Side-chain substitutions in a nanobody against a mannitol-specific phosphotransferase enzyme IIA component

The starting design is a 113-residue nanobody modelled with all three CDR loops against the mannitol-specific phosphotransferase enzyme IIA component of Bacillota. Every structure and outcome described here is computed, not measured.

Target sequence: MSEILKKENIYLNCELEDKEAVIRRIGEIFVKDGYATDQYTRAMLEKEKVFNTAIGSSLAIPHGIESMKDQVLQSGIVVMTFPQGLPWGEQEIVKLVVGIAARGDEHIDILSNIATHCASEEETEKIIRSSRDEIYEFFAGV

Starting design: EVQLVESGGGVVQPGGSLRLSCVASRIDYRLLTIAWYRQTPGNQRDWLATIILSGNTDYADSVKGRFTVSRDNAKNTVYLQMNSLRPEDTALYYCRDEMLEYWGQGTLVTVSS

The predicted pose of the binder on its target:
Amino acid sequence: MSEILKKENIYLNCELEDKEAVIRRIGEIFVKDGYATDQYTRAMLEKEKVFNTAIGSSLAIPHGIESMKDQVLQSGIVVMTFPQGLPWGEQEIVKLVVGIAARGDEHIDILSNIATHCASEEETEKIIRSSRDEIYEFFAGV
Amino acid sequence: EVQLVESGGGVVQPGGSLRLSCVASRIDYRLLTIAWYRQTPGNQRDWLATIILSGNTDYADSVKGRFTVSRDNAKNTVYLQMNSLRPEDTALYYCRDEMLEYWGQGTLVTVSS
């Protein structure tokens, strides 16, 4: 079973102030943990410029443009919660951010899990109120 | 890998309507953010509309008020309802997964008298 999520990469009650700071921090974590090269931060920033990664229900899923998928070394995610809300672009406020470094079938599996389980504000709010262990079990899959 | 499959294209008279559908080739892949594009010969693909997982939508000015994108998450399907069709709407219509950047093969819409 691949190590897609480590418990230490679940950050509760974050206080970062804007989308770019969050994306850069996620990129640093991906590099530190061996999920991606330092160029993947640029891949995520470039994707966000052409495509807002907020998908509704107070959730954003920053990830890199596909042309830079070779900067992903192995699949992994970082989960951050912002119970007070975090501006994500000009009109979106998010409370849950799941950064994704993935490719191939693992990327598809991660996205499908998110789409299945984070499709409503109620589901996202449940996750935001959850413990680190509960969030780990939710995203690590069984 | 995932492929998107469009359907619902055909021949319709000016002023008519068609509904296009977009599904994923893998039954286990849940559609997230889907956009519709169209292409006429010799031109780039033009963006028409986008729908995100929550159901929020956005439209190009050229189709606002005539086209409606919608989704049925229980059926894992995204639709493009096209009303008041004009000859200039004749094109190959594609859906695209904006997350994985995958295209469908396209479905042809012809609007002619």

Residues are numbered sequentially along each chain, without an antibody numbering scheme. The binder's CDR1 lies mainly along the target helix bearing Ile108, Leu111, Ser112 and Ala115. CDR2 meets the target loop at Ile55 and Gly56, and CDR3 reaches target Lys47, Phe51, His63, Glu66 and His107. Each round alters the working design, meaning the best so far, and is judged against it. All substitutions are in the binder.

Round 1 combines Leu53Pro in CDR2 with Leu100Gly in CDR3. Leu53 rests against target Ile55, Ala115 and Ala119, and Leu100 against target His107 and Leu111. The pair is predicted to be very harmful and is dropped. No reliable binding arrangement emerges, plausibly because two hydrophobic contacts are cut back while proline and glycine alter the flexibility of both loops.

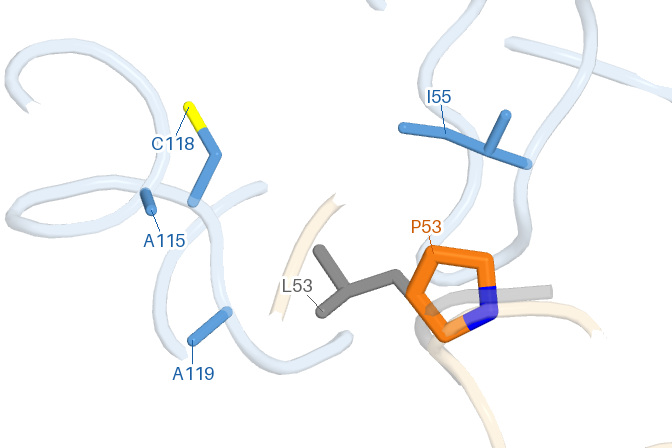
Leu53Pro beside target Ile55, Ala115, Cys118 and Ala119, with the old side chain gray, the new one orange and the target blue. Throughout, dashed lines are the polar contacts of just the one model drawn; the text counts only contacts that most of the models share.

Round 2 makes Tyr29Lys and Leu32Arg in CDR1, where Tyr29 touches target Ile108 and Leu32 touches target Leu111 and Ala115. The variant underperforms badly in silico and is set aside. Its placement on the target is uncertain. Two charged groups probably suit this nonpolar helix face poorly.

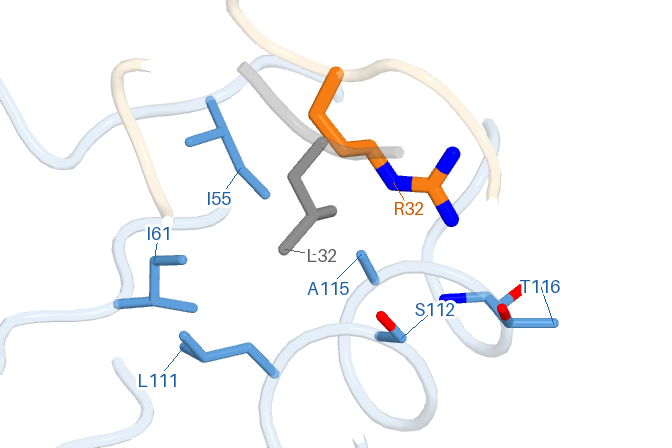
Leu32Arg with target Ile55, Leu111, Ser112 and Ala115.

Round 3 pairs Leu53Phe with Asn56Arg in CDR2. Leu53 contacts target Ile55, Ala115 and Ala119, whereas Asn56 has no consistent partner. The calculation favors the pair, which enters the working design. Phe53 keeps the leucine's contacts, and Arg56 adds a hydrogen bond to target Gln91 and a salt bridge to Glu92. Fuller hydrophobic packing, the new charge pair or both could account for the gain.

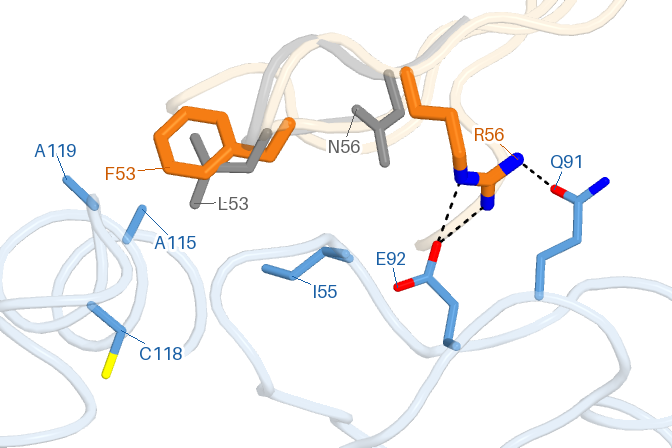
Leu53Phe and Asn56Arg with target Ile55, Gln91, Glu92, Ala115 and Ala119.

Round 4 introduces Asp28Ser and Tyr29Leu in CDR1. Asp28 sits near the like-charged target Asp109 and makes a backbone hydrogen bond with Ser112, while Tyr29 leans on Ile108. Affinity is expected to fall sharply, so neither is kept. Both new residues lack lasting contact with the target, and binder Ile27 meets Ile108 instead. The loop appears to have lost its original seating on the helix.

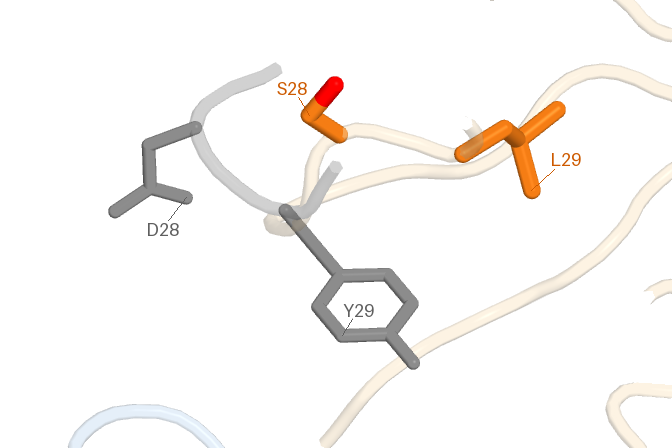
Asp28Ser and Tyr29Leu, with the earlier binder superimposed on the new pose and no target residue near enough to draw.

Round 5 tests Ile52Arg, replacing a CDR2 side chain that lies against target Ile55. It is strongly disfavored by the calculation and is not retained. Arg52 hydrogen-bonds to the backbone of target Asn52 and Ala54, the binder shifts, and CDR1 loses its contacts from Asp28 and Tyr29. In this setting, the new bonds seem to come at the expense of the overall fit.

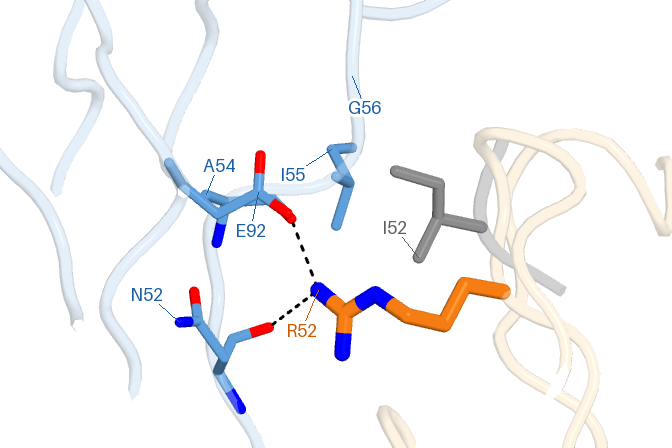
Ile52Arg with target Asn52, Ala54, Ile55 and Glu92.

Round 6 makes Arg26Met in CDR1 and Glu101Asp in CDR3. Arg26 forms a salt bridge with target Asp105 and touches Ile108. Glu101 pairs with target Lys47 and lies along Glu66, hydrogen-bonding to its backbone. The combination is predicted to do considerable harm and is discarded. Met26 only grazes Ile108, and the shorter Asp101 keeps Lys47 but misses the backbone bond. Losing either the Asp105 bridge or that bond could contribute.

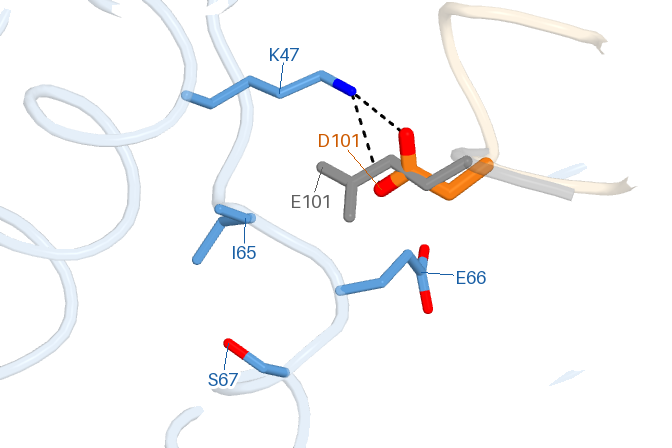
Glu101Asp with target Lys47, Ile65, Glu66 and Ser67.

Round 7 joins Leu32Trp with Arg56His. Leu32 now touches target Leu111, and Arg56 engages target Gln91 and Glu92. This variant underperforms in silico, leaving the working design unchanged. Trp32 reaches both Leu111 and Ala115, but the shorter, mostly neutral His56 finds no stable partner. The missing salt bridge is a likely cost, although the bulky tryptophan may also matter.

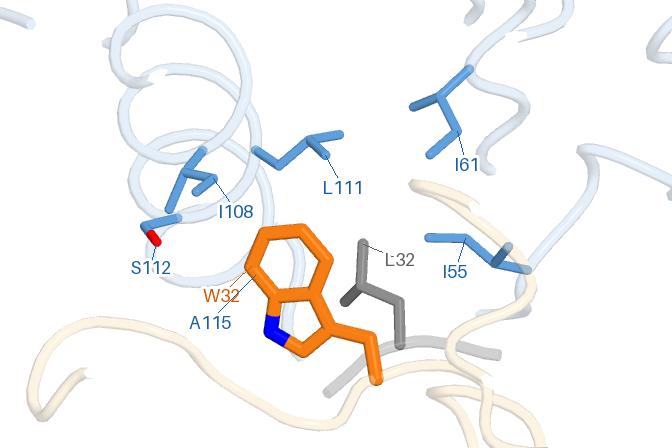
Leu32Trp with target Ile55, Ile108, Leu111 and Ala115.

Round 8 examines Glu98Trp in CDR3. Glu98 lies against target Phe51 and makes a backbone hydrogen bond with Lys47. A large reduction in affinity is expected, and the glutamate stays. Trp98 preserves both interactions, so the local contacts do not explain the result. Farther away, binder Arg26 loses target Asp105 and binder Arg30 loses Ala115.

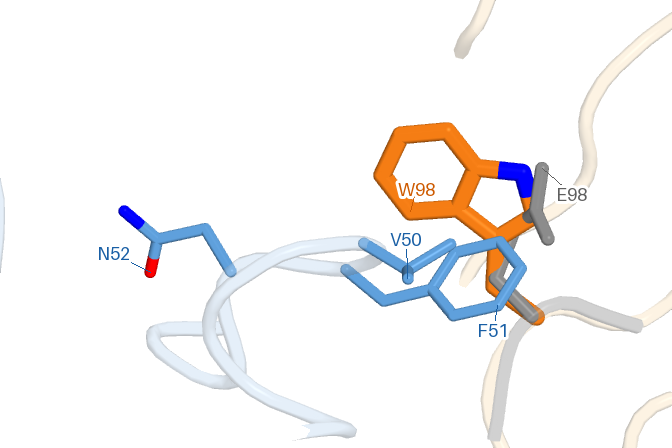
Glu98Trp with target Val50, Phe51 and Asn52.

Round 9 makes Ile52Ala, again at the CDR2 residue resting on target Ile55. The variant falls far behind in silico and is dropped. Ala52 scarcely reaches Ile55, suggesting that this position needs enough side chain to cover that hydrophobic residue.

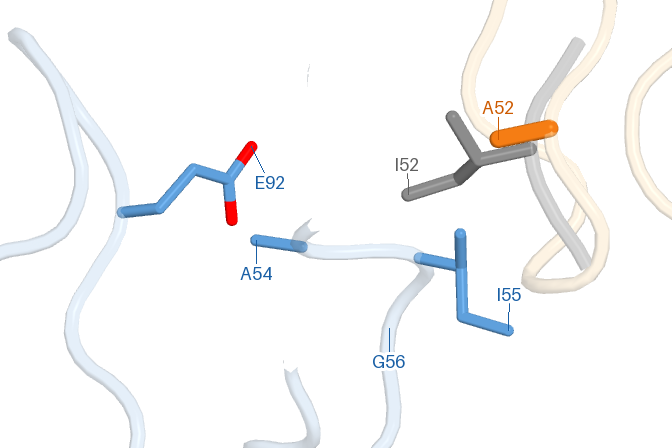
Ile52Ala with target Ala54, Ile55, Gly56 and Glu92.

Round 10 introduces Asp28Asn at the CDR1 position that neighbors target Asp109 and makes a backbone hydrogen bond with Ser112. The substitution is predicted to be helpful and is carried forward. Asn28 keeps the bond, and binder Leu100 gains contact with target Ile108. The amide probably relieves charge repulsion while preserving shape. Serine also removed the charge in round 4, but there Tyr29 was replaced too.

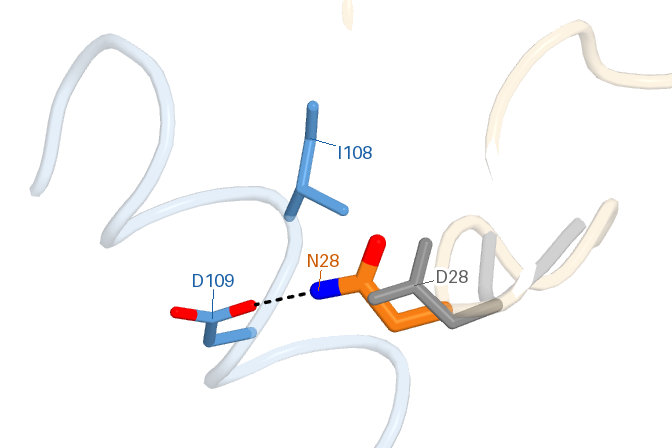
Asp28Asn with target Ile108 and Asp109.

Round 11 combines Thr33Lys in CDR1 with Ile52Arg in CDR2. Thr33 touches target Phe51, and Ile52 touches target Ile55. The variant outperforms the working design in silico and replaces it. Lys33 forms a salt bridge with target Glu90 and a hydrogen bond to the backbone of target Asn52. Arg52 now lies against Ile55 while pairing with Glu90 and Glu92. Binder Arg56 adds a bond to the Glu90 backbone, although CDR1 gives up its hydrogen bonds to Ser112. A basic cluster facing an acidic patch plausibly explains the gain. The contrast with round 5 suggests that Arg52 depends on its context, which now includes both Lys33 and Asn28.

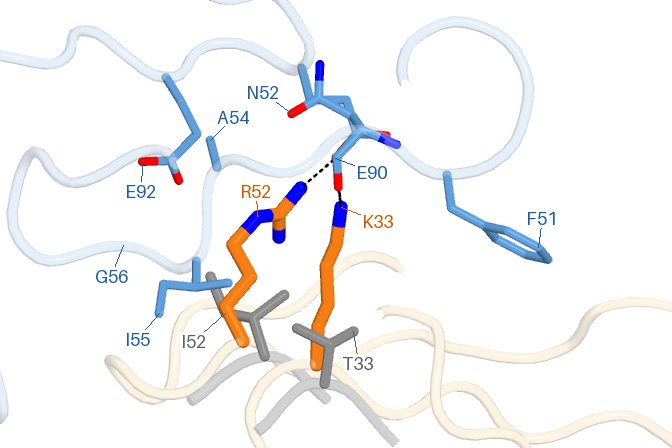
Thr33Lys and Ile52Arg with target Phe51, Asn52, Ile55, Glu90 and Glu92.

Round 12 tests Glu101Leu in CDR3. Glu101 pairs with target Lys47, touches Phe51 and Glu66, and hydrogen-bonds to the Glu66 backbone. The calculation weighs heavily against the substitution, and it is not kept. Leu101 touches Lys47 and Phe51 but makes neither polar interaction. Together with round 6, this suggests that both the charge and the reach of glutamate matter.

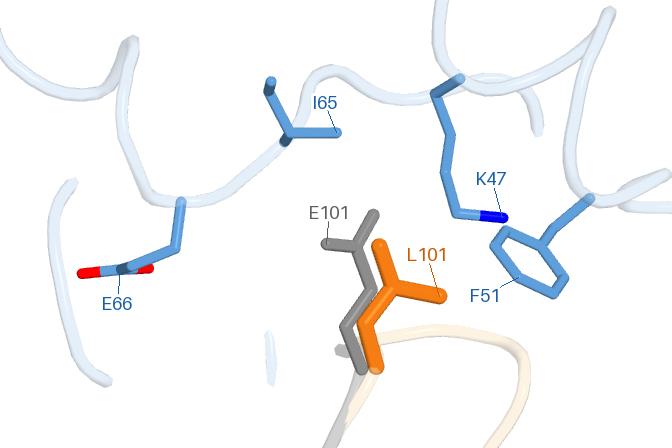
Glu101Leu with target Lys47, Phe51, Ile65 and Glu66.

Round 13 makes Ser54Asp in CDR2 and Leu100Ile in CDR3. Ser54 shares a main-chain hydrogen bond with target Ile55 and touches Gly56, while Leu100 contacts target His107 and Leu111. The pair is expected to reduce affinity and is set aside. Asp54 bonds to the backbone of target Ser57 instead of Ile55, binder Phe53 no longer rests on Ile55, and Ile100 misses Leu111. A looser fit in either loop may be responsible.

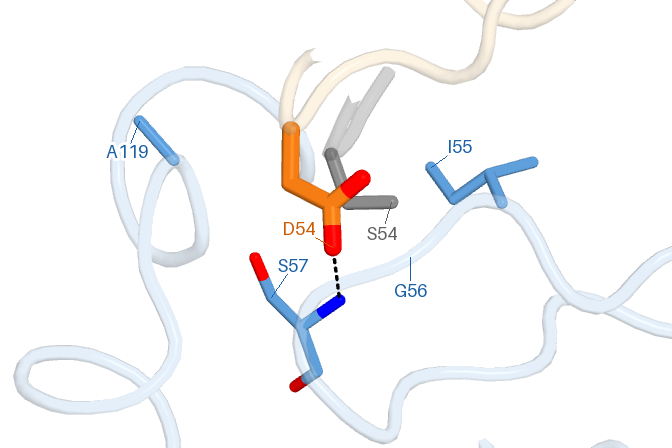
Ser54Asp with target Ile55, Gly56, Ser57 and Ala119.

Round 14 introduces Arg52Leu, where the arginine covers target Ile55 and pairs with Glu90 and Glu92. The leucine is disfavored by the calculation, so Arg52 remains. Leu52 still touches Ile55 but cannot form salt bridges. Binder Lys33 also loses Glu90, and Phe53 loses Ile55. Arginine thus appears to support neighboring contacts as well as its own.

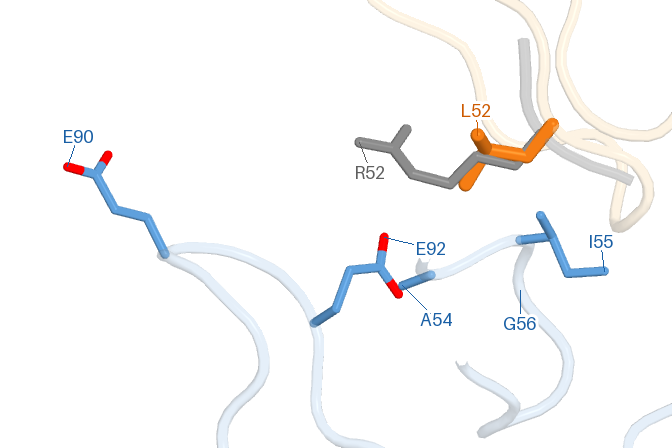
Arg52Leu with target Ala54, Ile55, Glu90 and Glu92.

Round 15 examines Tyr29Arg at the CDR1 contact with target Ile108. It is predicted to be very harmful and is discarded. Arg29 still touches Ile108, but binder Arg26, Arg30 and Leu100 lose target Asp105, Ala115 and Leu111, respectively. The aromatic ring may seat the binder on this helix in a way that arginine, and perhaps the lysine and leucine tried earlier, cannot.

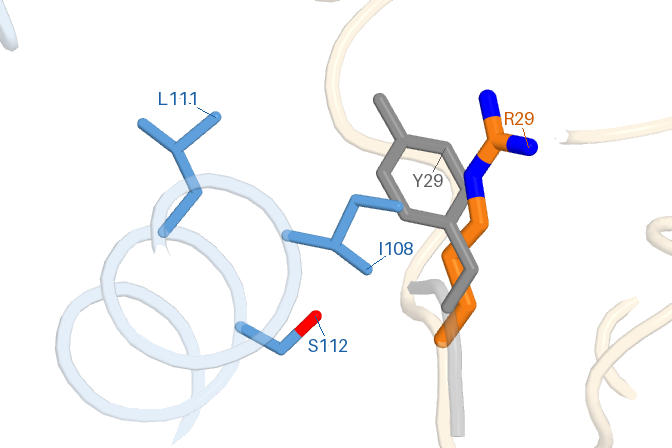
Tyr29Arg with target Ile108, Leu111 and Ser112.

Round 16 tests Arg56Tyr in CDR2. Arg56 lies along target Glu92, forms a salt bridge with it and bonds to the Glu90 backbone. The variant underperforms by a wide margin in silico and is dropped. Tyr56 only brushes Glu92, and binder Phe53 and Met99 lose contact with target Ile55. As with histidine, a ring seems a poor replacement for a long, positive side chain here.

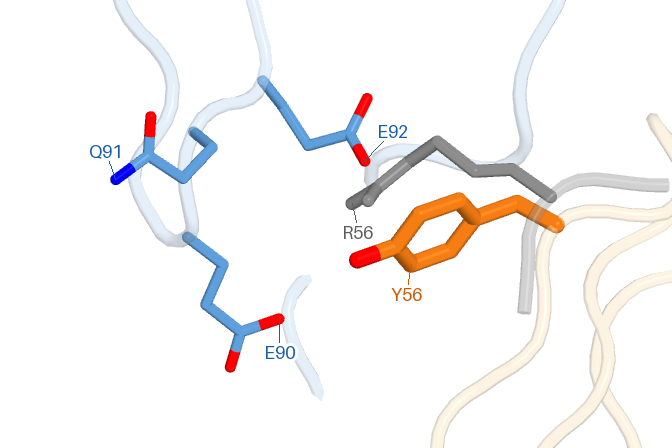
Arg56Tyr with target Glu90, Gln91 and Glu92.

Round 17 pairs Met99Leu with Leu100Asn in CDR3. Met99 nestles among target Thr53, Ile55, Ile61 and His63, with backbone hydrogen bonds to Lys47 and His63. Leu100 touches target His107 and Leu111. The pair is expected to reduce affinity greatly and is not retained. Leu99 keeps all of those contacts except Ile55, while Asn100 hydrogen-bonds to His107 and leaves Leu111. The new bond probably cannot repay the hydrophobic contact lost across the two positions.

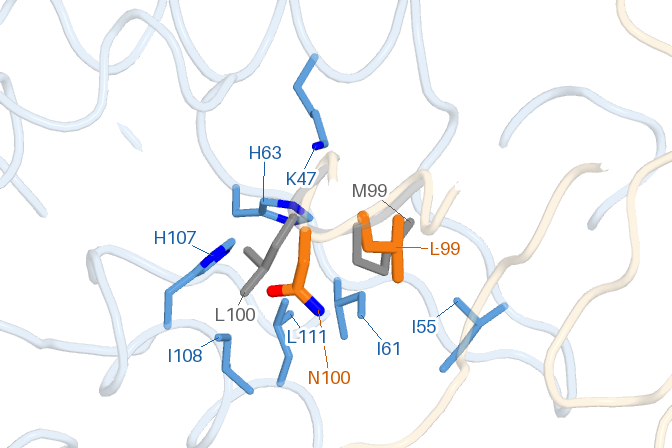
Met99Leu and Leu100Asn with target Ile55, Ile61, His63, His107 and Leu111.

Round 18 makes Asn28Gly and Lys33Thr in CDR1. Asn28 by now only skims target Ile108, Asp109 and Ser112, while Lys33 engages target Glu90 and the backbone of target Asn52. The calculation strongly disfavors the pair, and the working design stands. Gly28 makes a backbone bond with Ser112 and Thr33 returns to Phe51, without either of the lysine's interactions. Arg52 slips off Ile55 and bonds to the Ala54 backbone, as in round 5. This suggests that Lys33 helps position Arg52, although the added flexibility of glycine may contribute.

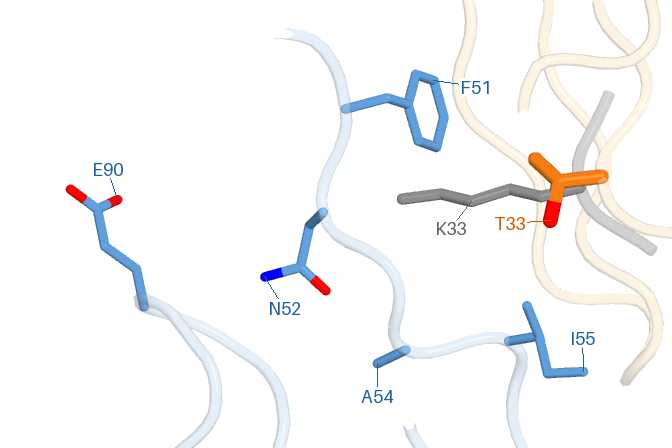
Lys33Thr with target Phe51, Asn52, Ala54, Ile55 and Glu90.

The best design overall is that of round 11, carrying Asp28Asn, Thr33Lys, Ile52Arg, Leu53Phe and Asn56Arg. It far outperforms the starting design in silico, and its interface is predicted with confidence.

Final design: EVQLVESGGGVVQPGGSLRLSCVASRINYRLLKIAWYRQTPGNQRDWLATIRFSGRTDYADSVKGRFTVSRDNAKNTVYLQMNSLRPEDTALYYCRDEMLEYWGQGTLVTVSS

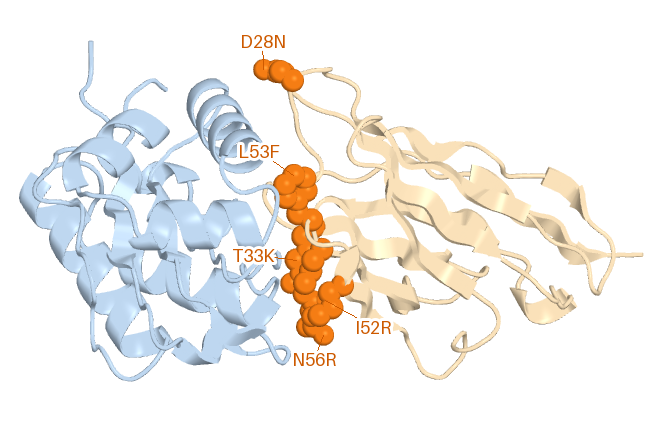
The final complex, with the target pale blue, the binder pale orange and side chains that differ from the start as orange spheres.

For this target, the predictions favor a hydrophobic center bordered by complementary charges. At the center, binder Leu32, Phe53, Met99 and Leu100 cover the surface formed by target Ile55, Ile61, Leu111, Ala115 and Ala119. Tyr29 supplies an aromatic contact with Ile108, and the main chain at binder positions 53 and 54 hydrogen-bonds to Ile55. At the border, target Glu90 and Glu92 call for long, basic side chains at binder positions 33, 52 and 56, with Arg52 favored in the company of Lys33. Binder Arg26 matches target Asp105, Glu101 reaches target Lys47 and the Glu66 backbone, and neutral asparagine is preferred to aspartate at position 28.

The predictions argue against arginine at 29, tryptophan at 98, alanine at 52, leucine at 101 and an aromatic ring at 56. With less certainty, because those substitutions came in pairs, they also discourage proline at 53, a charge at 32 and any departure from leucine at 100.